Designing a minibinder against a thioredoxin domain-containing protein

The target is a thioredoxin domain-containing protein from Actinomycetota.

Target sequence: MRVDSGERANLAFVATDPSTHLTVATMDGAEQTLSQWLTTFNLLVVVIDPYTHESGWIIPTTDRIFAHYEEADVRCAFLVTGNGDGARQYLGKYADRWLVLTDENRELVGSLSLDRLPALIHIGQDGSLVGSAEGWDPPQWRQVLEGVEEAMAWRSRPLLPTSEDPGAFEGTPALT

Starting binder sequence: MSEKKKELLEELYRRYSPAFVRLFDEFSQKHAGKSIEELSAEEFLEYKREFKRKAKKNPGLVD

The predicted pose of the binder on its target:
């Protein structure tokens, strides 16, 4: 990696621990703080920009990932940067299957210092950012999921990518 | 109580908070009419799976 001129940009956009006092609502408007969402389980979220087409490309892949961990000690959710009605419309049938959280004002996205969406985020019960991957990059997503598996002593790994997954893409700006 | 059941209970108490265990026991009594200690090993696994599934999707249940 020859990025001497890029190191300042990299440091400016490195994801960070979120503010756990932030209120995070479900798609249907039920609210609790991020610390409350983390009381019993780690949180594994895929962050979706409902105002773009690009985030939608990874929804089927995300469904497969969440299904893999359905019985594990991790809370899997979409985190959608729009309101609840927009999230339901964007996710369609997947909104009935999985927990959907909203971040309409992008306060949580901003607190995480995310640069690009979609993103895969693993937050530990202590509020620490354990792993993050921005855009769709299968090796980075796999590395995050390995951290999830290690944290919960989960012995099974999802196949990632598969031929049904999209090719890698950088995503769209998280804050615009 | 079977040896498998004893192992399942030991793992439960080791991995989860007392609050989680209490709520799972309440779920078991409500839906099976039995405490988690009274469940067979097979019933325990079934009800634990269902309890976790509900807990992971619902705010406040184990929060």
């Amino acid at each position: 990696m020859r990025v001497d001129s890029g190191e300042r940009a990299n440091l400016a956009f490195v994801a960070t621990d979120p503010s756990t006092h932030l209120t995070v609502a479900t798609m249907d408007g039920a609210e609790q703080t991020l610390s409350q969402w983390l009381t019993t389980f780690n949180l594994l979220v895929v962050v979706i920009d409902p105002y773009t087409h690009e985030s939608g490309w990874i929804i089927p892949t995300t469904d497969r990932i969440f299904a893999h961990y359905e019985e594990a000690d991790v809370r899997c959710a979409f985190l959608v940067t729009g309101n609840g009605d927009g999230a339901r419309q964007y996710l369609g049938k997947y909104a009935d299957r999985w927990l959907v959280l909203t971040d309409e004002n992008r306060e949580l996205v901003g607190s995480l210092s995310l640069d690009r969406l979609p993103a895969l985020i693993h937050i530990g019960q202590d509020g620490s950012l354990v792993g993050s991957a921005e855009g769709w990059d299968p090796p980075q997503w796999r590395q995050v999921l390995e951290g999830v598996e290690e944290a919960m002593a989960w012995r099974s790994r999802p196949l990632l990518p598969t031929s049904e997954d999209p090719g890698a893409f950088e995503g769209t700006p998280a804050l615009t | 109580m079977s040896e498998k059941k004893k192992e399942l209970l030991e793992e439960l108490y080791r991995r989860y908070s007392p609050a989680f265990v209490r709520l799972f026991d309440e779920f078991s009594q409500k839906h099976a009419g039995k405490s988690i200690e009274e469940l067979s090993a097979e019933e325990f696994l079934e009800y634990k799976r269902e309890f976790k599934r509900k807990a992971k999707k619902n705010p406040g249940l184990v929060d």

Every structure and outcome described here is a model's prediction, plausible but untested by measurement.

1. Would the binder with R to K at position 49 and K to F at position 56 bind more weakly than the starting design, or more strongly? Prediction: Much more weakly, most likely. In the binder's third helix, R49 rests against target E71, while K56 hydrogen-bonds to the backbone of target Y69, E70, A72 and V74. Lysine's ammonium group suits such a cluster of carbonyl oxygens, and a phenyl ring cannot supply those bonds. This may be why the model cannot place the candidate reliably. The start remains the working design.

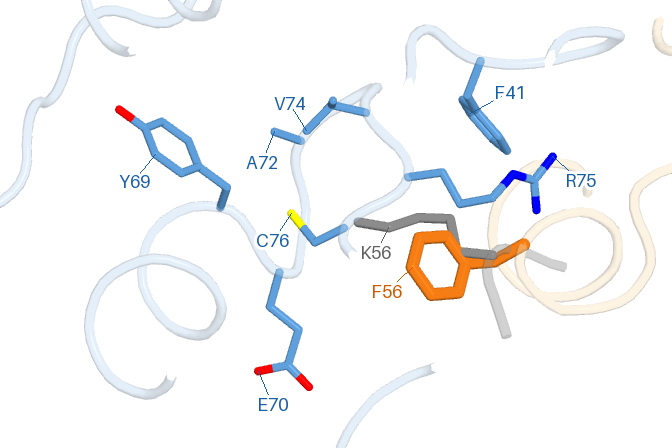
K to F at binder position 56 near target F41, E70, A72 and V74, with the old side chain gray, the new one orange and target residues blue. Each close-up shows one of several predicted models, with close polar atoms joined by dashes; the text follows the consensus of the predictions, so the two can differ.

2. In deciding what to keep, should we expect worse binding from Y to L at position 16 and K to L at position 56? Prediction: Yes, worse than the working design. Binder L16 still touches target D73 but lacks tyrosine's hydrogen bond to it. L56 keeps only its main-chain bond to target R75. The binder shifts, and its K48 replaces K52 in a salt bridge with target D73. Both leucines remove polar contacts, so either could be responsible.

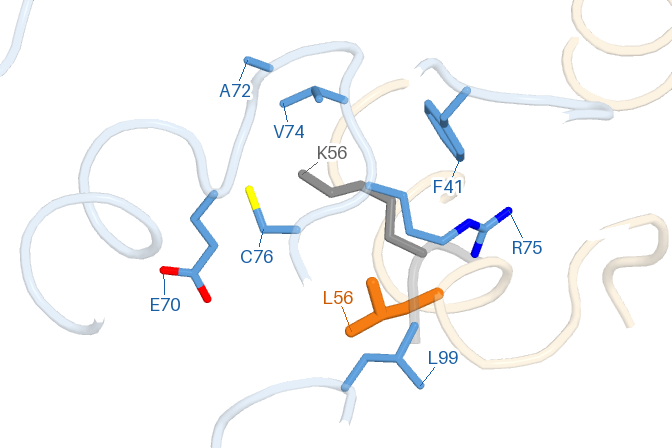
K to L at binder position 56, with target F41, A72, V74 and R75.

3. Up, down or flat: binding after K to Y at position 56 and N to K at position 58? Prediction: Sharply down. Binder N58 bonds to target R75 through its main chain in the working design, but the candidate has no trustworthy bound structure to compare. Tyrosine's neutral hydroxyl on a bulky ring is probably a poor substitute for lysine's charged tip, although the two mutations cannot be separated.

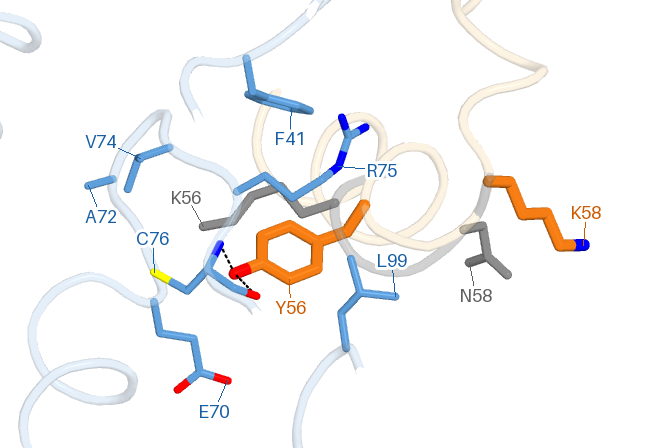
K to Y at binder position 56 and N to K at 58, near target F41, V74 and R75.

4. True or false: K to L at position 56 with D to Q at position 63 should bind less tightly than the working design? Prediction: True, far less tightly. The model finds no convincing way to dock it. Binder D63 forms a salt bridge with target R75, which neutral glutamine cannot do. Removing that charge may compound the loss of the lysine's hydrogen bonds.

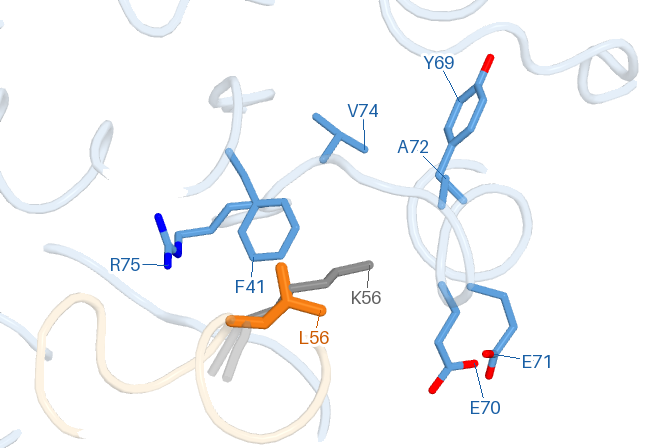
K to L at binder position 56, beside target Y69, E70, A72 and V74.

5. Is there any binding benefit from A to V at position 55, K to W at 56, L to I at 61 and D to Q at 63? Prediction: None; the set is a serious liability. Binder A55 meets target R75 through its main chain, and L61 has no lasting contact. The candidate's placement is uncertain, but exchanging K56 for a large ring is the natural suspect, since every candidate so far lacks that lysine. The working design is still the start.

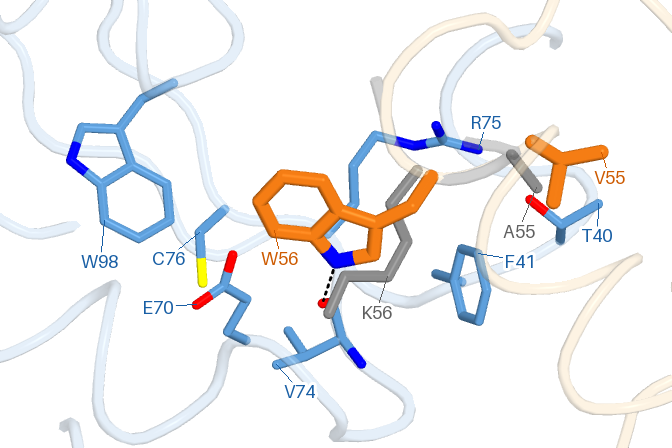
K to W at binder position 56 and A to V at 55, near target T40, F41 and R75.

6. Is the candidate with K to E at position 4 and A to H at position 55 worth synthesizing for tighter binding? Prediction: Yes, it likely binds better. Binder H55 keeps the main-chain bond to target R75, reaches target T40 and F41, and adds side-chain hydrogen bonds to T40 and R75. Binder S17 gains a bond to the backbone of target T39, and K52 meets target F41, while binder N58, G60 and V62 lose main-chain bonds. Position 4 makes no steady contact, so filling space at 55 is the likelier, though unisolated, cause. Both mutations enter the working design.

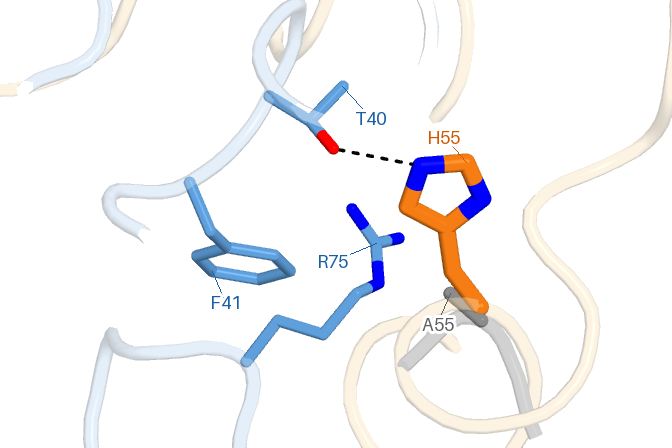
A to H at binder position 55, with target T40, F41 and R75.

7. Would K to R at position 6 with H to V at position 55 make binding weaker or stronger? Prediction: Much weaker, most likely. Binder V55 still lies against target T40 and F41, but histidine's side-chain hydrogen bonds disappear, as does the bond from binder S17 to target T39. Position 6 does not engage the target in either form. The lost bonds may matter in this setting, but the pairing does not establish that valine itself is at fault.

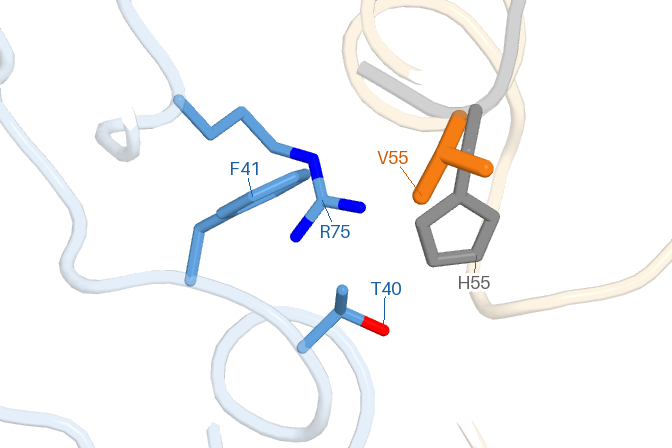
H to V at binder position 55, with target T40, F41 and R75.

8. As we choose what to keep, should K to R at position 6 with K to L at position 57 bind worse than the working design? Prediction: Yes, worse. Binder K57 only grazes target R97 and L99, and L57 finds no stable partner here. Binder K52 also loses touch with target F41. These small changes do not clearly explain the decline.

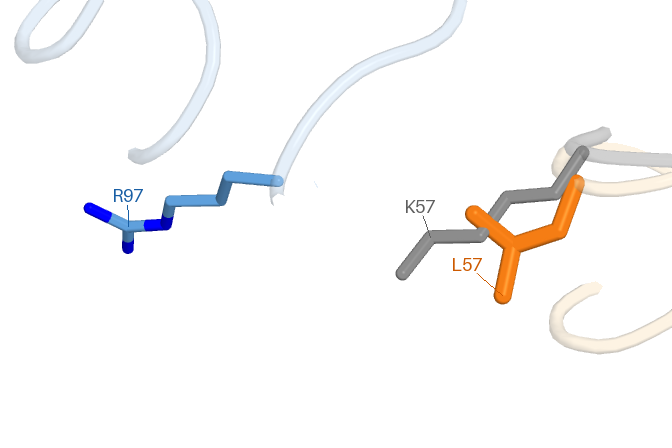
K to L at binder position 57, near target R97.

9. Does binding go up, go down or stay flat after S to N at position 17, R to K at 49, K to E at 57 and L to F at 61? Prediction: Far down. The mutations alter the binder's partners for target T39 and E71, reverse a charge near target R97, and enlarge a loop residue with no steady contact. Without a dependable bound structure, no single cause can be named. Candidate 6 remains the working design.

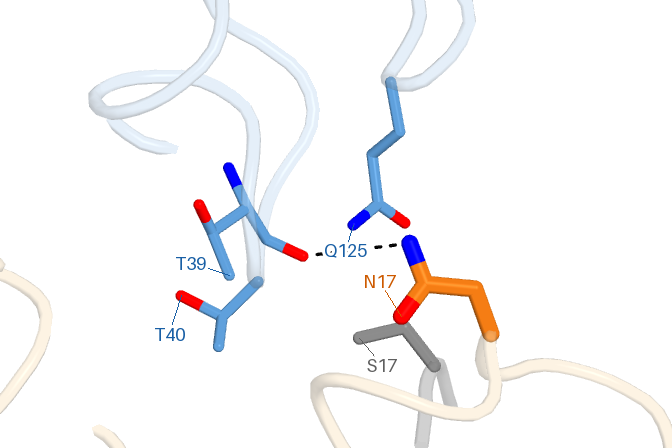
S to N at binder position 17, near target T39, T40 and Q125.

10. True or false: combining L to S at position 23, H to V at 55, K to L at 57 and L to I at 61 should loosen binding? Prediction: False; it binds far more tightly. Binder V55 sits against target T40 and F41, L57 now settles against target L99, and P59 gains contact with target Q32 and Q36. Better nonpolar packing may outweigh the lost hydrogen bonds, which include histidine's and the one from binder K56 to target Y69. Neither S23 nor I61 holds a target contact. Yet V55 and L57 each fare poorly alongside R6 in candidates 7 and 8, so the credit belongs to the combination. All four mutations enter the working design.

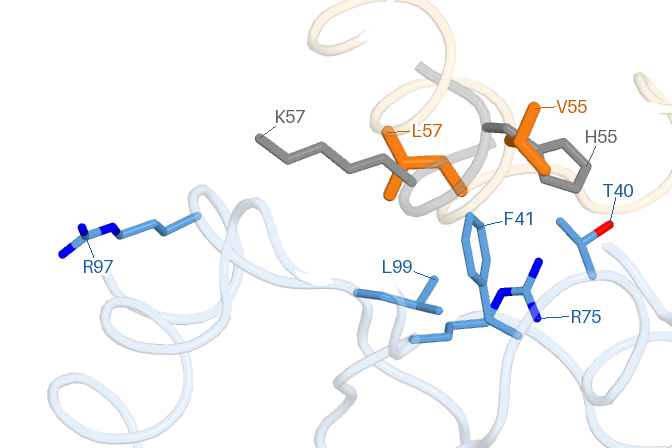
H to V at binder position 55 and K to L at 57, with target T40, F41 and L99.

11. Does binding gain anything from V to L at position 55 and K to Q at position 56? Prediction: Nothing; it suffers badly. No reliable complex emerges. In the working design, K56 bonds to the backbone of target E70, A72 and V74. Glutamine can donate hydrogen bonds but is shorter and uncharged, so polarity alone may not suffice. The larger residue at 55 could also contribute.

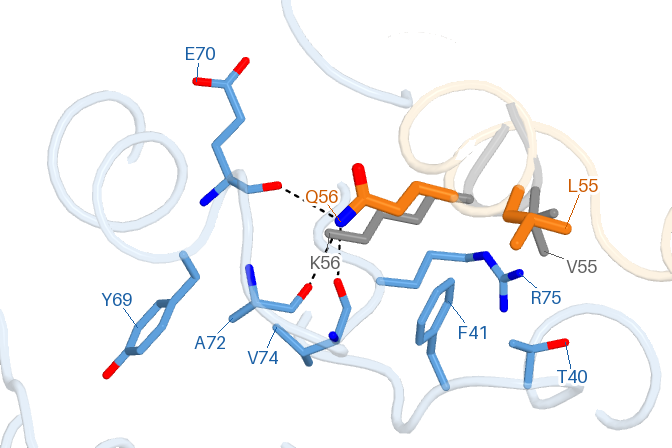
K to Q at binder position 56 and V to L at 55, near target F41, E70, A72 and V74.

12. If tighter binding is the goal, is K to R at position 56 with L to T at position 57 worth making? Prediction: No, it probably binds much worse. Binder R56 preserves lysine's bonds to the target backbone and adds one to E71. Binder T57, however, gives up target L99 and merely brushes target W37. Lost hydrophobic contact or arginine's bulk may be the cost; extra hydrogen bonds do not guarantee a better design.

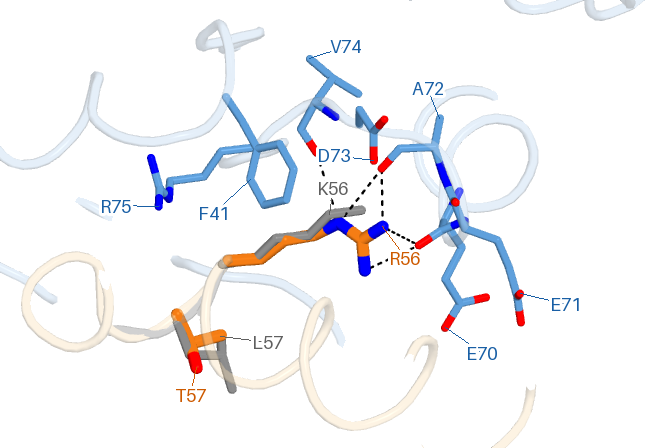
K to R at binder position 56 and L to T at 57, with target E70, E71, A72 and V74.

13. Would binding be weaker or stronger with R to K at position 15, F to W at 20, V to R at 55 and K to F at 56? Prediction: Far weaker, most likely. In the working design, R15 pairs with target D73 and bonds to the backbone of target M152, while F20 and V55 both touch target T40. The candidate cannot be positioned with confidence. Crowding around T40 is possible, and the missing K56 is again a suspect.

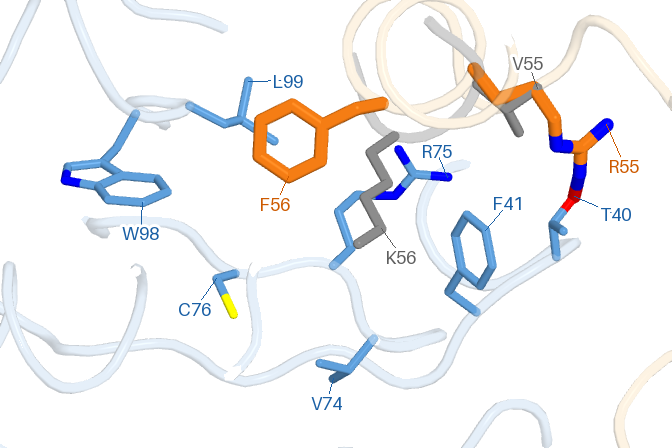
K to F at binder position 56 and V to R at 55, near target T40, F41 and R75.

14. Before keeping F to L at position 20 with K to I at position 56, should we expect poorer binding? Prediction: Yes, far poorer than the working design. The mutations remove the binder's ring beside target T40 and put a branched hydrocarbon where lysine bonds to the target backbone. The bound arrangement is unresolved, but the result fits the other nonpolar replacements at 56.

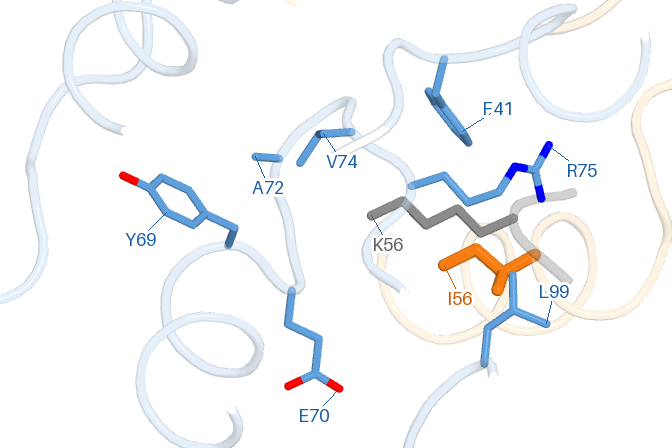
K to I at binder position 56, beside target F41, E70, A72 and V74.

15. Up, down or flat after L to E at position 8, E to A at 10, L to F at 57 and D to Q at 63? Prediction: Steeply down. Binder F57 touches target W98 as well as L99, Q63 bonds to target T39, and R53 gains a salt bridge with target E70. But binder Y16 lets go of target D73, and R15 loses its bond to target M152. Positions 8 and 10 lack steady target contacts, so they may act by disturbing the binder's first helix, which carries R15.

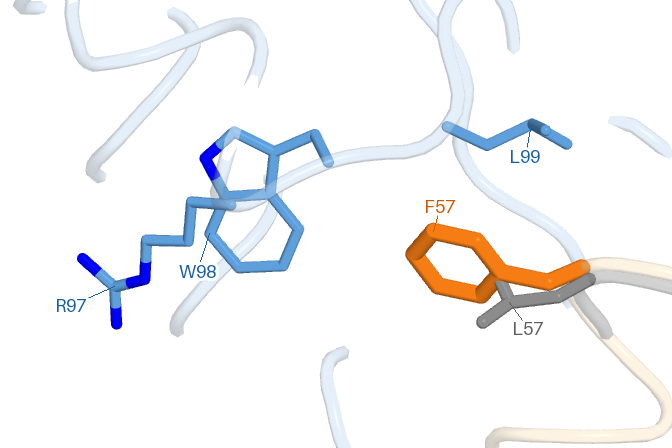
L to F at binder position 57, with target R97, W98 and L99.

16. True or false: V to L at position 55 with L to I at position 57 should bind less tightly than the working design? Prediction: True, by a wide margin. Binder L55 retains valine's contacts with target T40, F41 and R75, while I57 only skims target L99 and W37. Side-chain shape may matter as much as hydrophobicity, though the contacts hardly explain so large a drop.

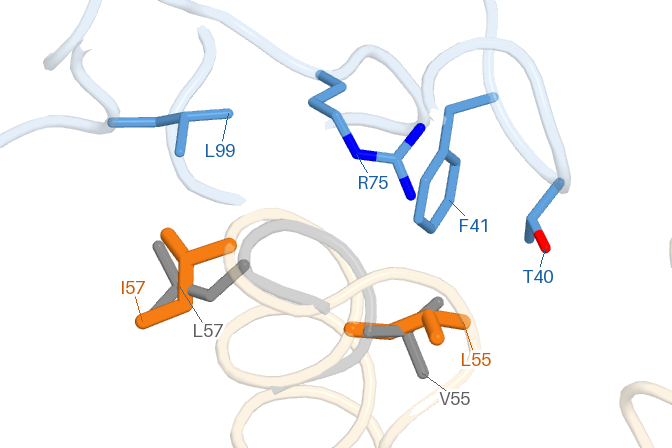
V to L at binder position 55 and L to I at 57, with target T40, F41 and L99.

The best design is candidate 10, which has a confidently modelled interface and is predicted to bind far better than the start. It carries K to E at position 4, L to S at 23, A to V at 55, K to L at 57 and L to I at 61.

Final binder sequence: MSEEKKELLEELYRRYSPAFVRSFDEFSQKHAGKSIEELSAEEFLEYKREFKRKVKLNPGIVD

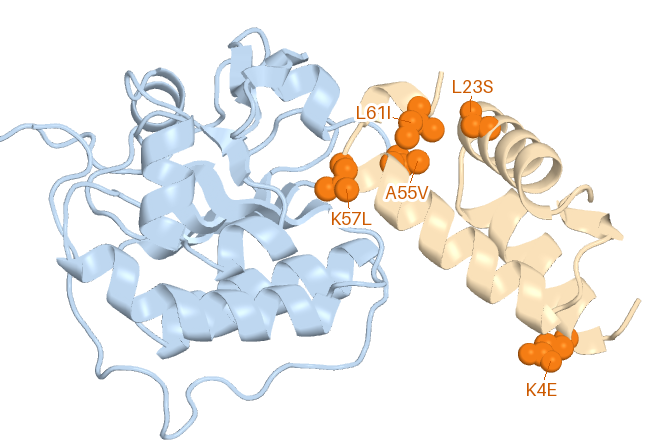
The final complex, with the target pale blue, the binder pale orange and side chains that differ from the start as orange spheres.

What, then, does this target want? The predictions favor lysine at binder position 56, offering its charged tip to the backbone of target E70, A72 and V74. Every candidate that replaces it fares worse, even with arginine, although each also carries other mutations. Around it they favor valine at 55 against target T40 and F41 and leucine at 57 against target L99, taken together with binder S23 and I61.

The favored design also keeps binder R15, Y16 and K52 as charged or hydrogen-bonding partners for target D73, and positive R49 for target E71. Binder F20 supplies a nonpolar surface for target T40, as P59 does for target Q32, Q36 and W37. The predictions argue against replacing K56, loosening the hold on target D73, or treating similar hydrophobic side chains at 55 and 57 as interchangeable.